Client: The target is the YCII-related domain-containing protein from Actinoplanes auranticolor.

Target sequence: MKFMLLIYSSTEAGDARSWPEQDQRSKGRAALVEELFDSGEYVDGNMLASLDRSRTVQVDARSATDGPYLEAEGYLAGYDVVDCENLHRAEAIAARLSDATSCVVEIRPIMHFGSDLVTGV

Starting minibinder: GKSARFLAYNSIYTMQNFGDRYIKNPEAAEEIEELLERLEEIQATGEGDVEEVFEEAIDHLREHLPKEIVEESEVFQDLVEDVKEYIELLN

Modelled complex:
């Protein structure tokens, strides 16, 4: 089952962390991601560019607008896509990722239409 | 050993994280992002010198990161070694 892990950063957390403390968390994240590569659970993921590089386009707009569509409790800083056995496994991965990044992680199941419904085998 | 896919992913992530967290000069921080965009462009097109861009990114980090981090961070030391390993896997 595929899950999108949405990584939301706030402007408050993480900035107070010393660099040796951040190094330890970065090692924890690297170890998690390496494990997911080795287990075959890691599908894709990237950090997103800084928020001030974002553009928004709407149906009736004549041009794109600067900035994000939603200004909410934080900003989307990145994402990871995992393919794992079930939601409990995705939650365990997300908990380790949240701890390592000091971010809130939202889990969104990905609908499996088209890619897994092809039964040509 | 670490896979080439993991080495590339983790190196780019680590470079971005160092730039975002520890480079105070806005122009210097933006330059790291531009170098990483060049790396992704090379990966997407297959055109360009990935070794040259990775080396330029590491040199930029050495110049603009706090000296304490450059000298003492195990994560920065591991980044340098991981980039060398990745480039060797490409050759």
């Amino acid at each position: 089952m595929k899950f999108m892990l949405l990584i939301y950063s706030s402007t408050e957390a993480g900035d107070a962390r010393s660099w040796p403390e951040q190094d330890q968390r970065s090692k924890g994240r690297a170890a998690l991601v390496e494990e997911l590569f080795d287990s075959g659970e890691y599908v894709d993921g990237n950090m997103l560019a800084s928020l001030d590089r974002s553009r928004t386009v709407q149906v009736d707009a004549r041009s794109a607008t600067d900035g994000p569509y939603l200004e909410a409790e934080g900003y989307l800083a990145g994402y990871d896509v995992v393919d794992c056995e079930n939601l409990h496994r995705a939650e365990a991965i997300a908990a380790r990722l949240s701890d390592a990044t000091s971010c809130v992680v939202e889990i969104r199941p990905i609908m499996h239409f088209g890619s897994d419904l092809v039964t040509g085998v | 050993g670490k896979s080439a896919r993991f080495l590339a992913y983790n190196s780019i992530y680590t470079m971005q994280n160092f730039g975002d967290r520890y480079i105070k000069n806005p122009e210097a921080a933006e330059e790291i992002e531009e170098l990483l965009e060049r790396l992704e462009e090379i990966q997407a097109t297959g055109e360009g010198d990935v070794e040259e861009v990775f080396e330029e990114a590491i040199d930029h980090l050495r110049e603009h990161l706090p000296k304490e981090i450059v000298e003492e961070s195990e994560v920065f030391q591991d980044l340098v070694e991981d980039v060398k390993e990745y480039i060797e896997l490409l050759n």

Consultant: Every structure and binding outcome here is computed, not measured.

Client: Would Y9M/E37W leave the binder binding the target any differently from the starting design?

Consultant: No, essentially no differently in the prediction, so the start remains the baseline. In the binder's first helix, Y9 hydrogen-bonds to target R29, Y42 and D80 and rests against V33, F37, Y42 and G45. Methionine keeps only the packing on Y42 and G45. In the second helix, E37W trades a salt bridge with target R53 for packing on A49 and R53, while binder E34 picks up the bridge. Gains and losses may cancel.

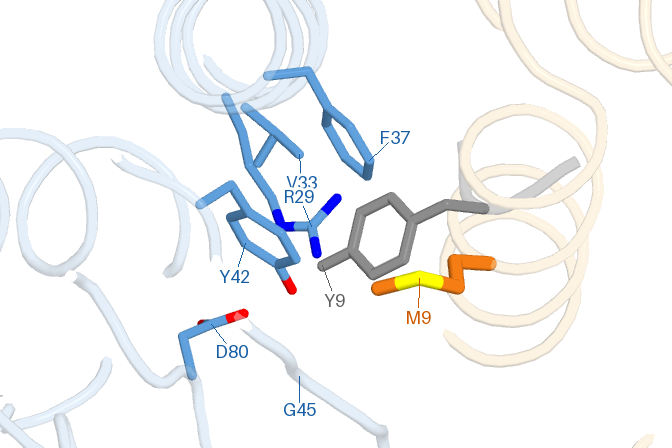
Y9M near target R29, Y42 and D80, with the old side chain gray, the new one orange and target residues blue. Only one of the repeated predictions is pictured each time, with dashes for its possible hydrogen bonds; the description keeps to bonds found in a majority of the models.

Client: Gain, loss or no change from R5Y/V75H?

Consultant: A large predicted loss, with no reliable bound arrangement. In the baseline, binder R5 lies against target F37 and hydrogen-bonds to the V43 backbone, while binder V75, in the fifth helix, nestles against target D23, S26 and K27. A ring may fit poorly at either site.

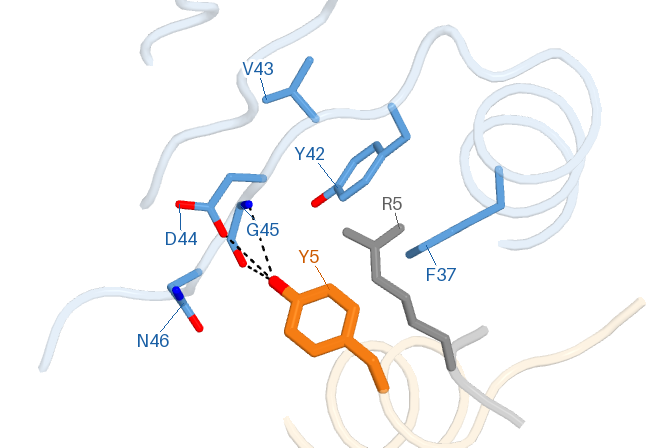
R5Y beside target F37, Y42 and V43.

Client: Does Y13F/Y86F reduce how well the binder holds onto the target?

Consultant: Yes, the predicted hold is greatly reduced, and the binder's placement becomes uncertain. Each change removes a hydroxyl. Binder Y13 hydrogen-bonds to target R29 and touches R29 and M47, whereas binder Y86 has no lasting target contact. That makes Y13F the likelier cause, although Y86F could affect the binder's own fold.

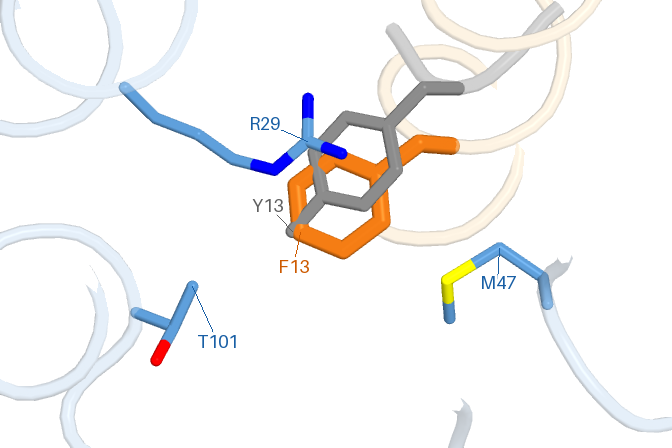
Y13F with target R29, M47 and T101.

Client: Compare the Y9H/Y22N design with the baseline: which is expected to bind more tightly?

Consultant: The Y9H/Y22N design is predicted to, and it becomes the baseline. Binder H9 loses tyrosine's links to target R29, V33 and D80, but keeps the hydrogen bond to Y42 and the packing on F37, Y42 and G45. A compact polar ring seems to suit this patch. Y22N gives up contact with target W19 and hydrogen-bonds to Q22 instead. Either change could supply the gain.

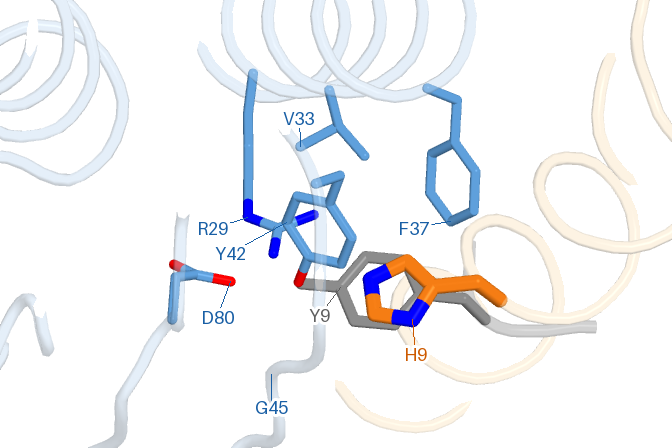
Y9H among target R29, V33, F37, Y42, G45 and D80.

Client: Does the F18S/E74D design hold on to the target more tightly?

Consultant: Seemingly not; its modelled grip loosens sharply, and no dependable complex emerges. Binder F18 only grazes target Q22 and D23, though its ring may support the binder's own packing. Binder E74 forms a salt bridge with target K27, which the shorter aspartate might struggle to reach.

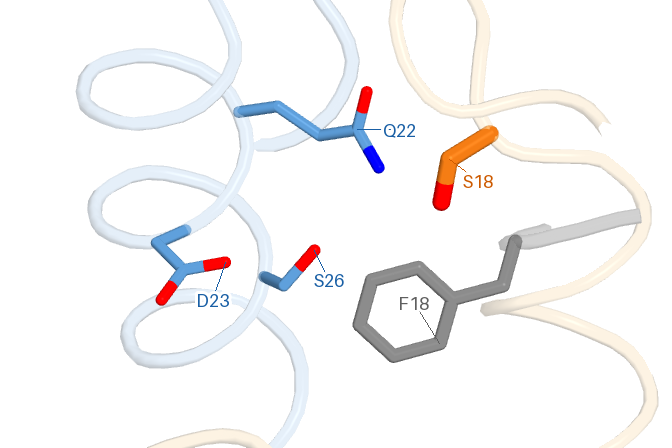
F18S near target Q22, D23 and S26, with the variant overlaid on the earlier design's pose.

Client: Is binding impaired by R5K/F6M?

Consultant: Yes, it is predicted to be impaired. Lysine keeps arginine's contact with target F37. Binder F6 spans target V33, E34 and F37, but methionine misses V33, and binder K2 also leaves target E34. A broad ring may cover this helix surface better than a flexible chain, though R5K could contribute.

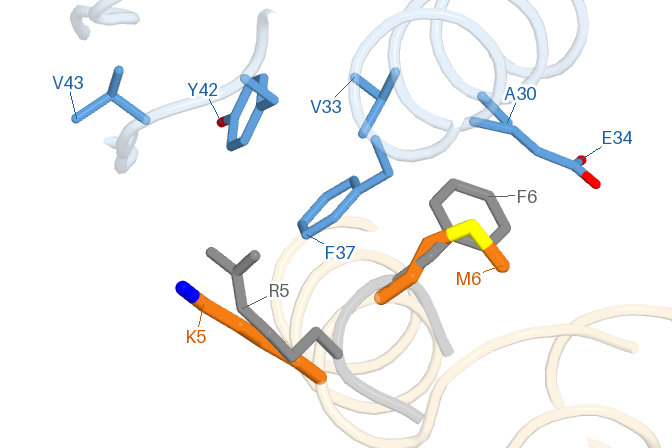
F6M and R5K facing target V33, E34, F37 and V43.

Client: Would R5F/V75R make the binder bind any differently from the baseline?

Consultant: Yes, far more weakly by prediction, with no trustworthy pose to inspect. Again a ring replaces binder R5 beside target F37, and a larger polar residue replaces binder V75. Arginine there might crowd the target helix and repel its K27, but the two changes cannot be separated.

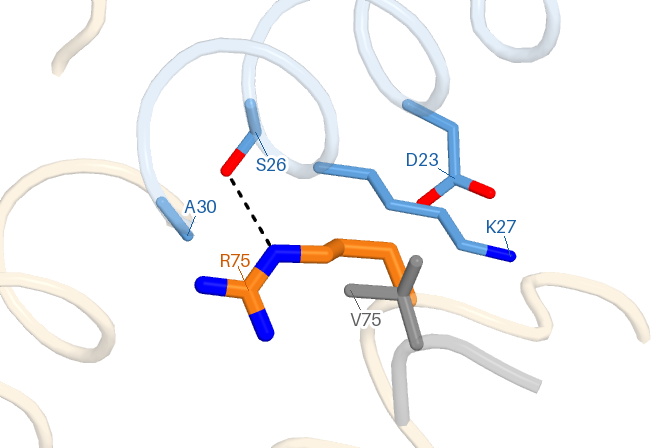
V75R beside target D23, S26, K27 and A30.

Client: Gain, loss or no change from F6H/E68R?

Consultant: A large computed loss, leaving the binding arrangement unresolved. Histidine puts a more polar ring where binder F6 covers target V33 and F37. E68R reverses a charge in the fourth helix, beside target W19. Either could unsettle the interface.

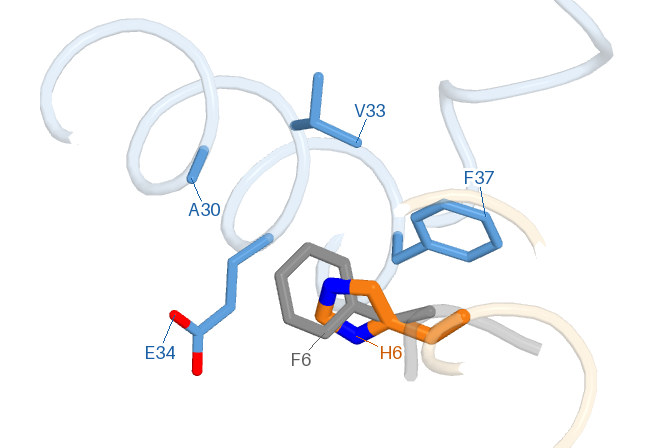
F6H with target A30, V33, E34 and F37.

Client: Does Y13K/R21Q reduce the binder's hold?

Consultant: Yes, the predicted hold is reduced. Binder K13 still touches target R29, but loses tyrosine's hydrogen bond to it and the contact with M47. It also brings a positive charge near that arginine. R21Q keeps contact with target Q22 and removes a like-charge pairing with R17, at the cost of a hydrogen bond to the G14 backbone. Any relief of repulsion appears to be outweighed.

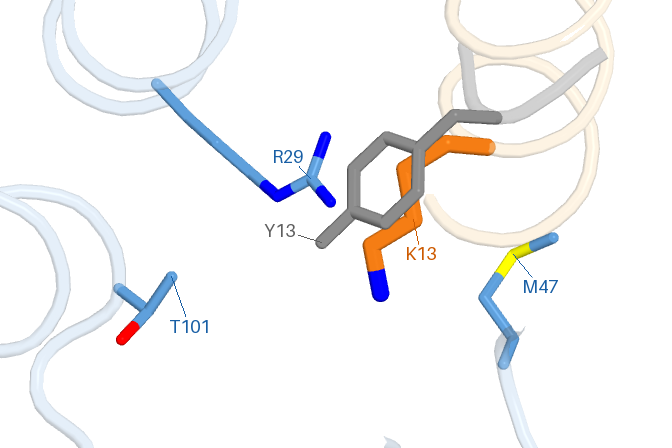
Y13K near target R29, M47 and T101.

Client: Between I69F/S73V and the baseline, which is modelled to bind more tightly?

Consultant: The baseline, by a wide predicted margin; the new design finds no convincing placement. Binder I69 and S73 both lean on target W19, and S73, in a loop, hydrogen-bonds to target D23. Valine's side chain cannot make that bond, and phenylalanine may be too bulky beside the tryptophan.

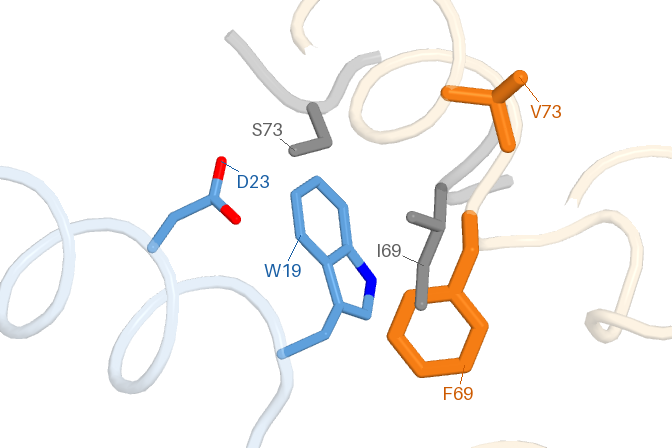
S73V and I69F by target W19 and D23, with the variant overlaid on the earlier design's pose.

Client: Does the N17E/E72Q design hold on more tightly?

Consultant: Seemingly yes, according to the prediction, and it becomes the baseline. Binder N17 only brushes the target, whereas the longer E17 hydrogen-bonds to target S26 and rests on M47. Binder Q72 keeps glutamate's contact with target W19. Elsewhere, binder Y13 now touches target N46, binder Q16 hydrogen-bonds to it, and binder E68 hydrogen-bonds to target W19. Extra reach at position 17 is a plausible reason, though neutralizing position 72 may help too.

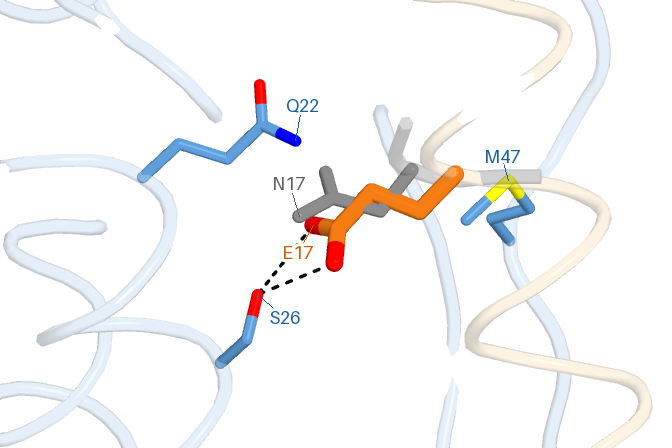
N17E among target Q22, S26 and M47.

Client: Is binding impaired by K2R/E68D?

Consultant: No, predicted binding is preserved, and the baseline stays. Binder R2 turns a simple contact with target E34 into a salt bridge, while binder D68 still touches and hydrogen-bonds to target W19. The shorter acid appears adequate, and a bridge from a terminal loop may add little.

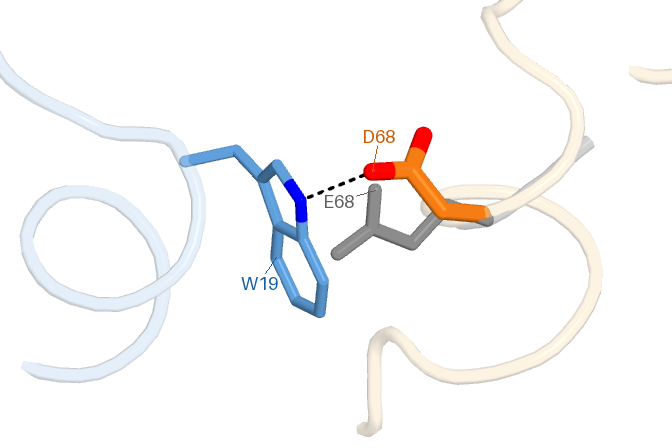
E68D next to target W19.

Client: Would E17Q/L90I leave binding any different?

Consultant: No, essentially no different as modelled, so neither change carries forward. Binder Q17 keeps the hydrogen bond to target S26, while leaning on Q22 instead of M47. Binder position 90 has no persistent target contact either way. This suggests that length and hydrogen bonding matter more than charge at position 17.

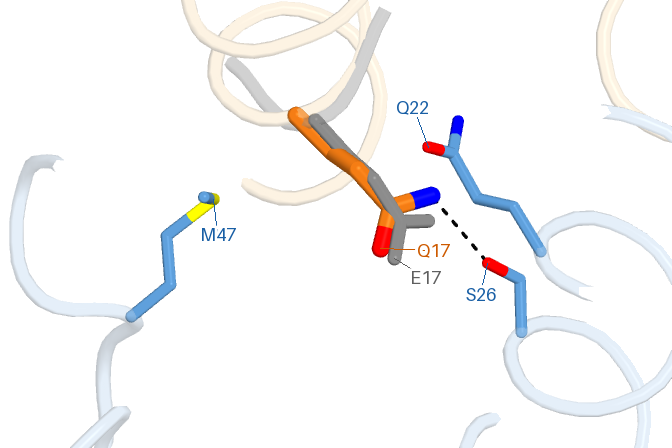
E17Q with target Q22, S26 and M47.

Client: Gain, loss or no change from K2M/Q72F?

Consultant: A predicted loss. Binder position 2 shifts from target E34 to F37, giving up a positive charge near that acid. Binder F72 still touches target W19, but binder Q16 loses its hydrogen bond to target N46. Extra hydrophobic surface apparently fails to compensate.

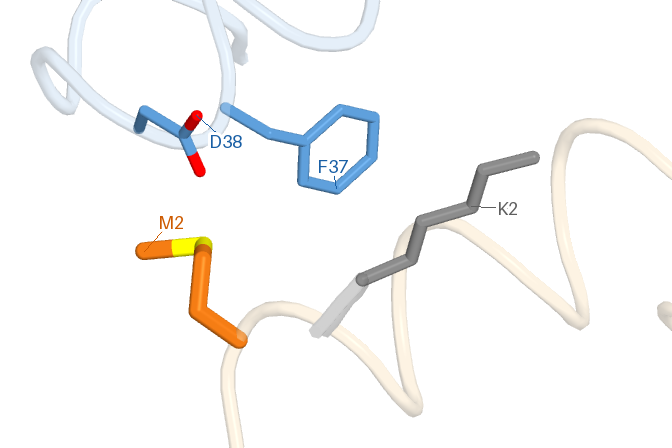
K2M near target F37 and D38, with the old binder overlaid on the new pose.

Client: Does R21Q/E74L reduce how well the binder holds on?

Consultant: Yes, the computed hold is reduced. Binder L74 keeps the backbone hydrogen bond to target D23 and touches K27, but cannot form the salt bridge. Binder Q21 stays against target Q22, while binder Y13 and Q16 both lose target N46. The missing charge pair is a reasonable explanation, though R21Q has now appeared in two poorer designs.

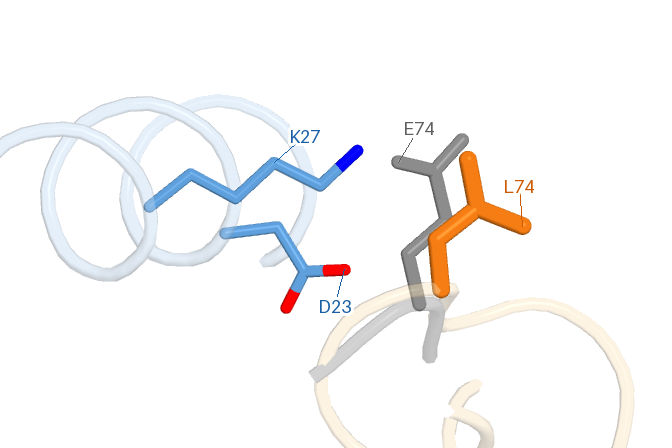
E74L facing target D23 and K27.

Client: Compare E74S/V75K with the baseline: which is expected to bind more tightly?

Consultant: The baseline does, in the prediction. Binder S74 replaces the salt bridge to target K27 with a hydrogen bond. Binder K75 gains a salt bridge to target D23 but stops touching K27, and both positions lose their backbone hydrogen bonds to D23. The new charge pair seems a poor substitute for that close backbone fit.

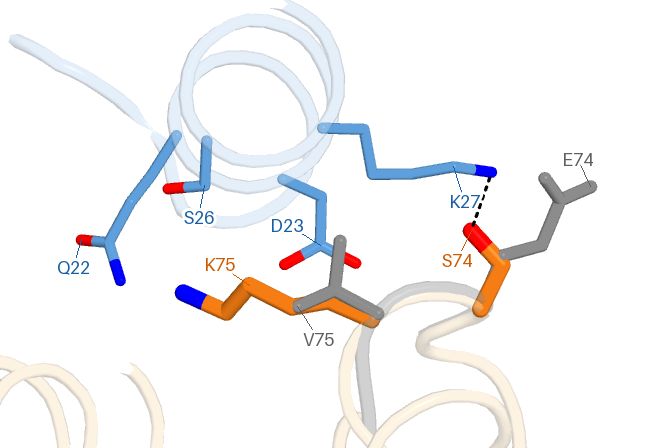
V75K and E74S alongside target Q22, D23, S26 and K27.

Client: Does the F6A/Y13F design hold on to the target more tightly?

Consultant: Seemingly not; its predicted grip loosens. Binder A6 reaches only target F37, losing V33 and E34, although binder N10 gains contact with target A30 and a hydrogen bond to its backbone. Binder F13 retains the packing on target R29, N46 and M47. The contacts point toward the missing ring at position 6, without clearing Y13F.

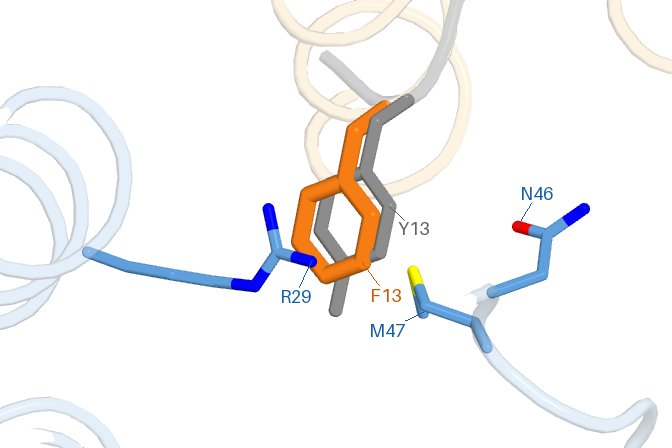
Y13F beside target R29, N46 and M47.

Client: Is binding impaired by E74T/V75A?

Consultant: Yes, impaired in the model. Both backbone hydrogen bonds to target D23 survive, and binder T74 hydrogen-bonds to target D23 and K27, but the salt bridge is gone. The smaller binder A75 no longer reaches target S26, and binder Q16 loses its bond to target N46. Backbone bonding alone seems insufficient here.

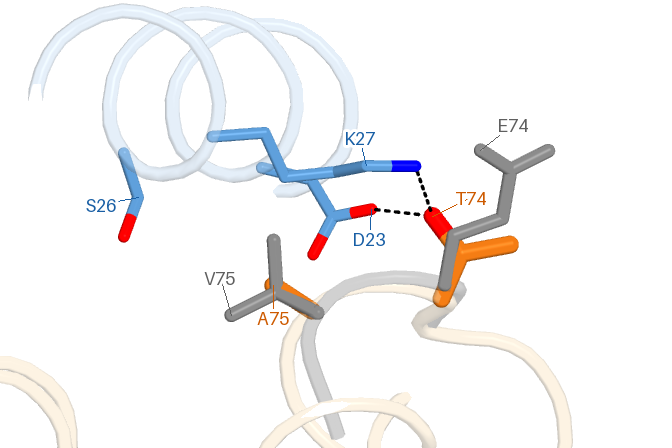
V75A and E74T with target D23, S26 and K27.

Client: Would Y13F/Q16H leave the binder binding any differently?

Consultant: Yes, more weakly by prediction. Binder F13 keeps target R29 and M47, and binder H16 keeps M47, but both lose target N46. New hydrogen bonds from binder R5 to the target's V43 backbone and from binder H9 to target R29 apparently do not make up for it. Every design with Y13F fares worse, though none tests it alone.

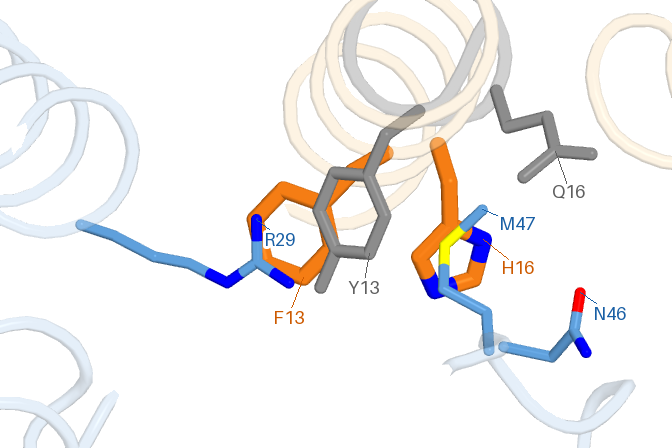
Y13F and Q16H near target R29, N46 and M47.

Client: Which design comes out best overall?

Consultant: The one carrying Y9H/N17E/Y22N/E72Q, which is predicted to bind far better than the start, with a confidently modelled interface.

Its sequence is: GKSARFLAHNSIYTMQEFGDRNIKNPEAAEEIEELLERLEEIQATGEGDVEEVFEEAIDHLREHLPKEIVEQSEVFQDLVEDVKEYIELLN

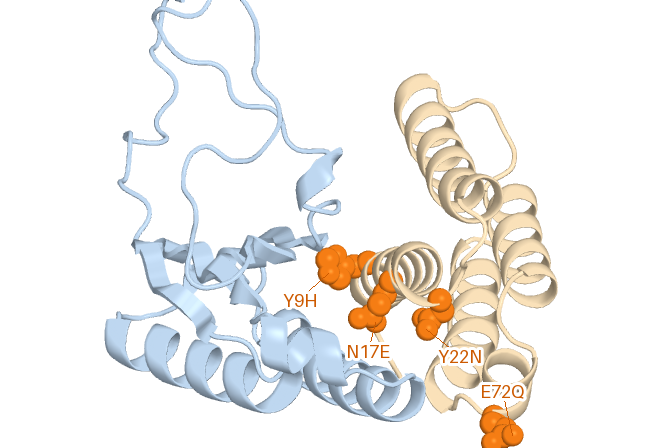
The whole final complex, with the target pale blue, the binder pale orange and side chains that differ from the start as orange spheres.

Client: What does this target want from a binder?

Consultant: Along the binder's first helix, the predictions favor phenylalanine at 6 over target V33 and F37, histidine at 9 bonding to target Y42, and tyrosine at 13 across target R29, N46 and M47. Polar side chains complete that face: glutamine at 16 for target N46, glutamate or glutamine at 17 for S26, and asparagine at 22 for Q22.

They also favor binder I69, Q72, S73 and an acid at 68 around target W19. The fifth helix does best with its backbone bonded to target D23, glutamate at 74 pairing with target K27, and a compact valine at 75.

They disfavor smaller or more polar residues at 6, replacing Y13, E74 or V75, rings at 5, and added hydrophobic bulk around target W19. Because the changes come in pairs, each of these preferences is an inference.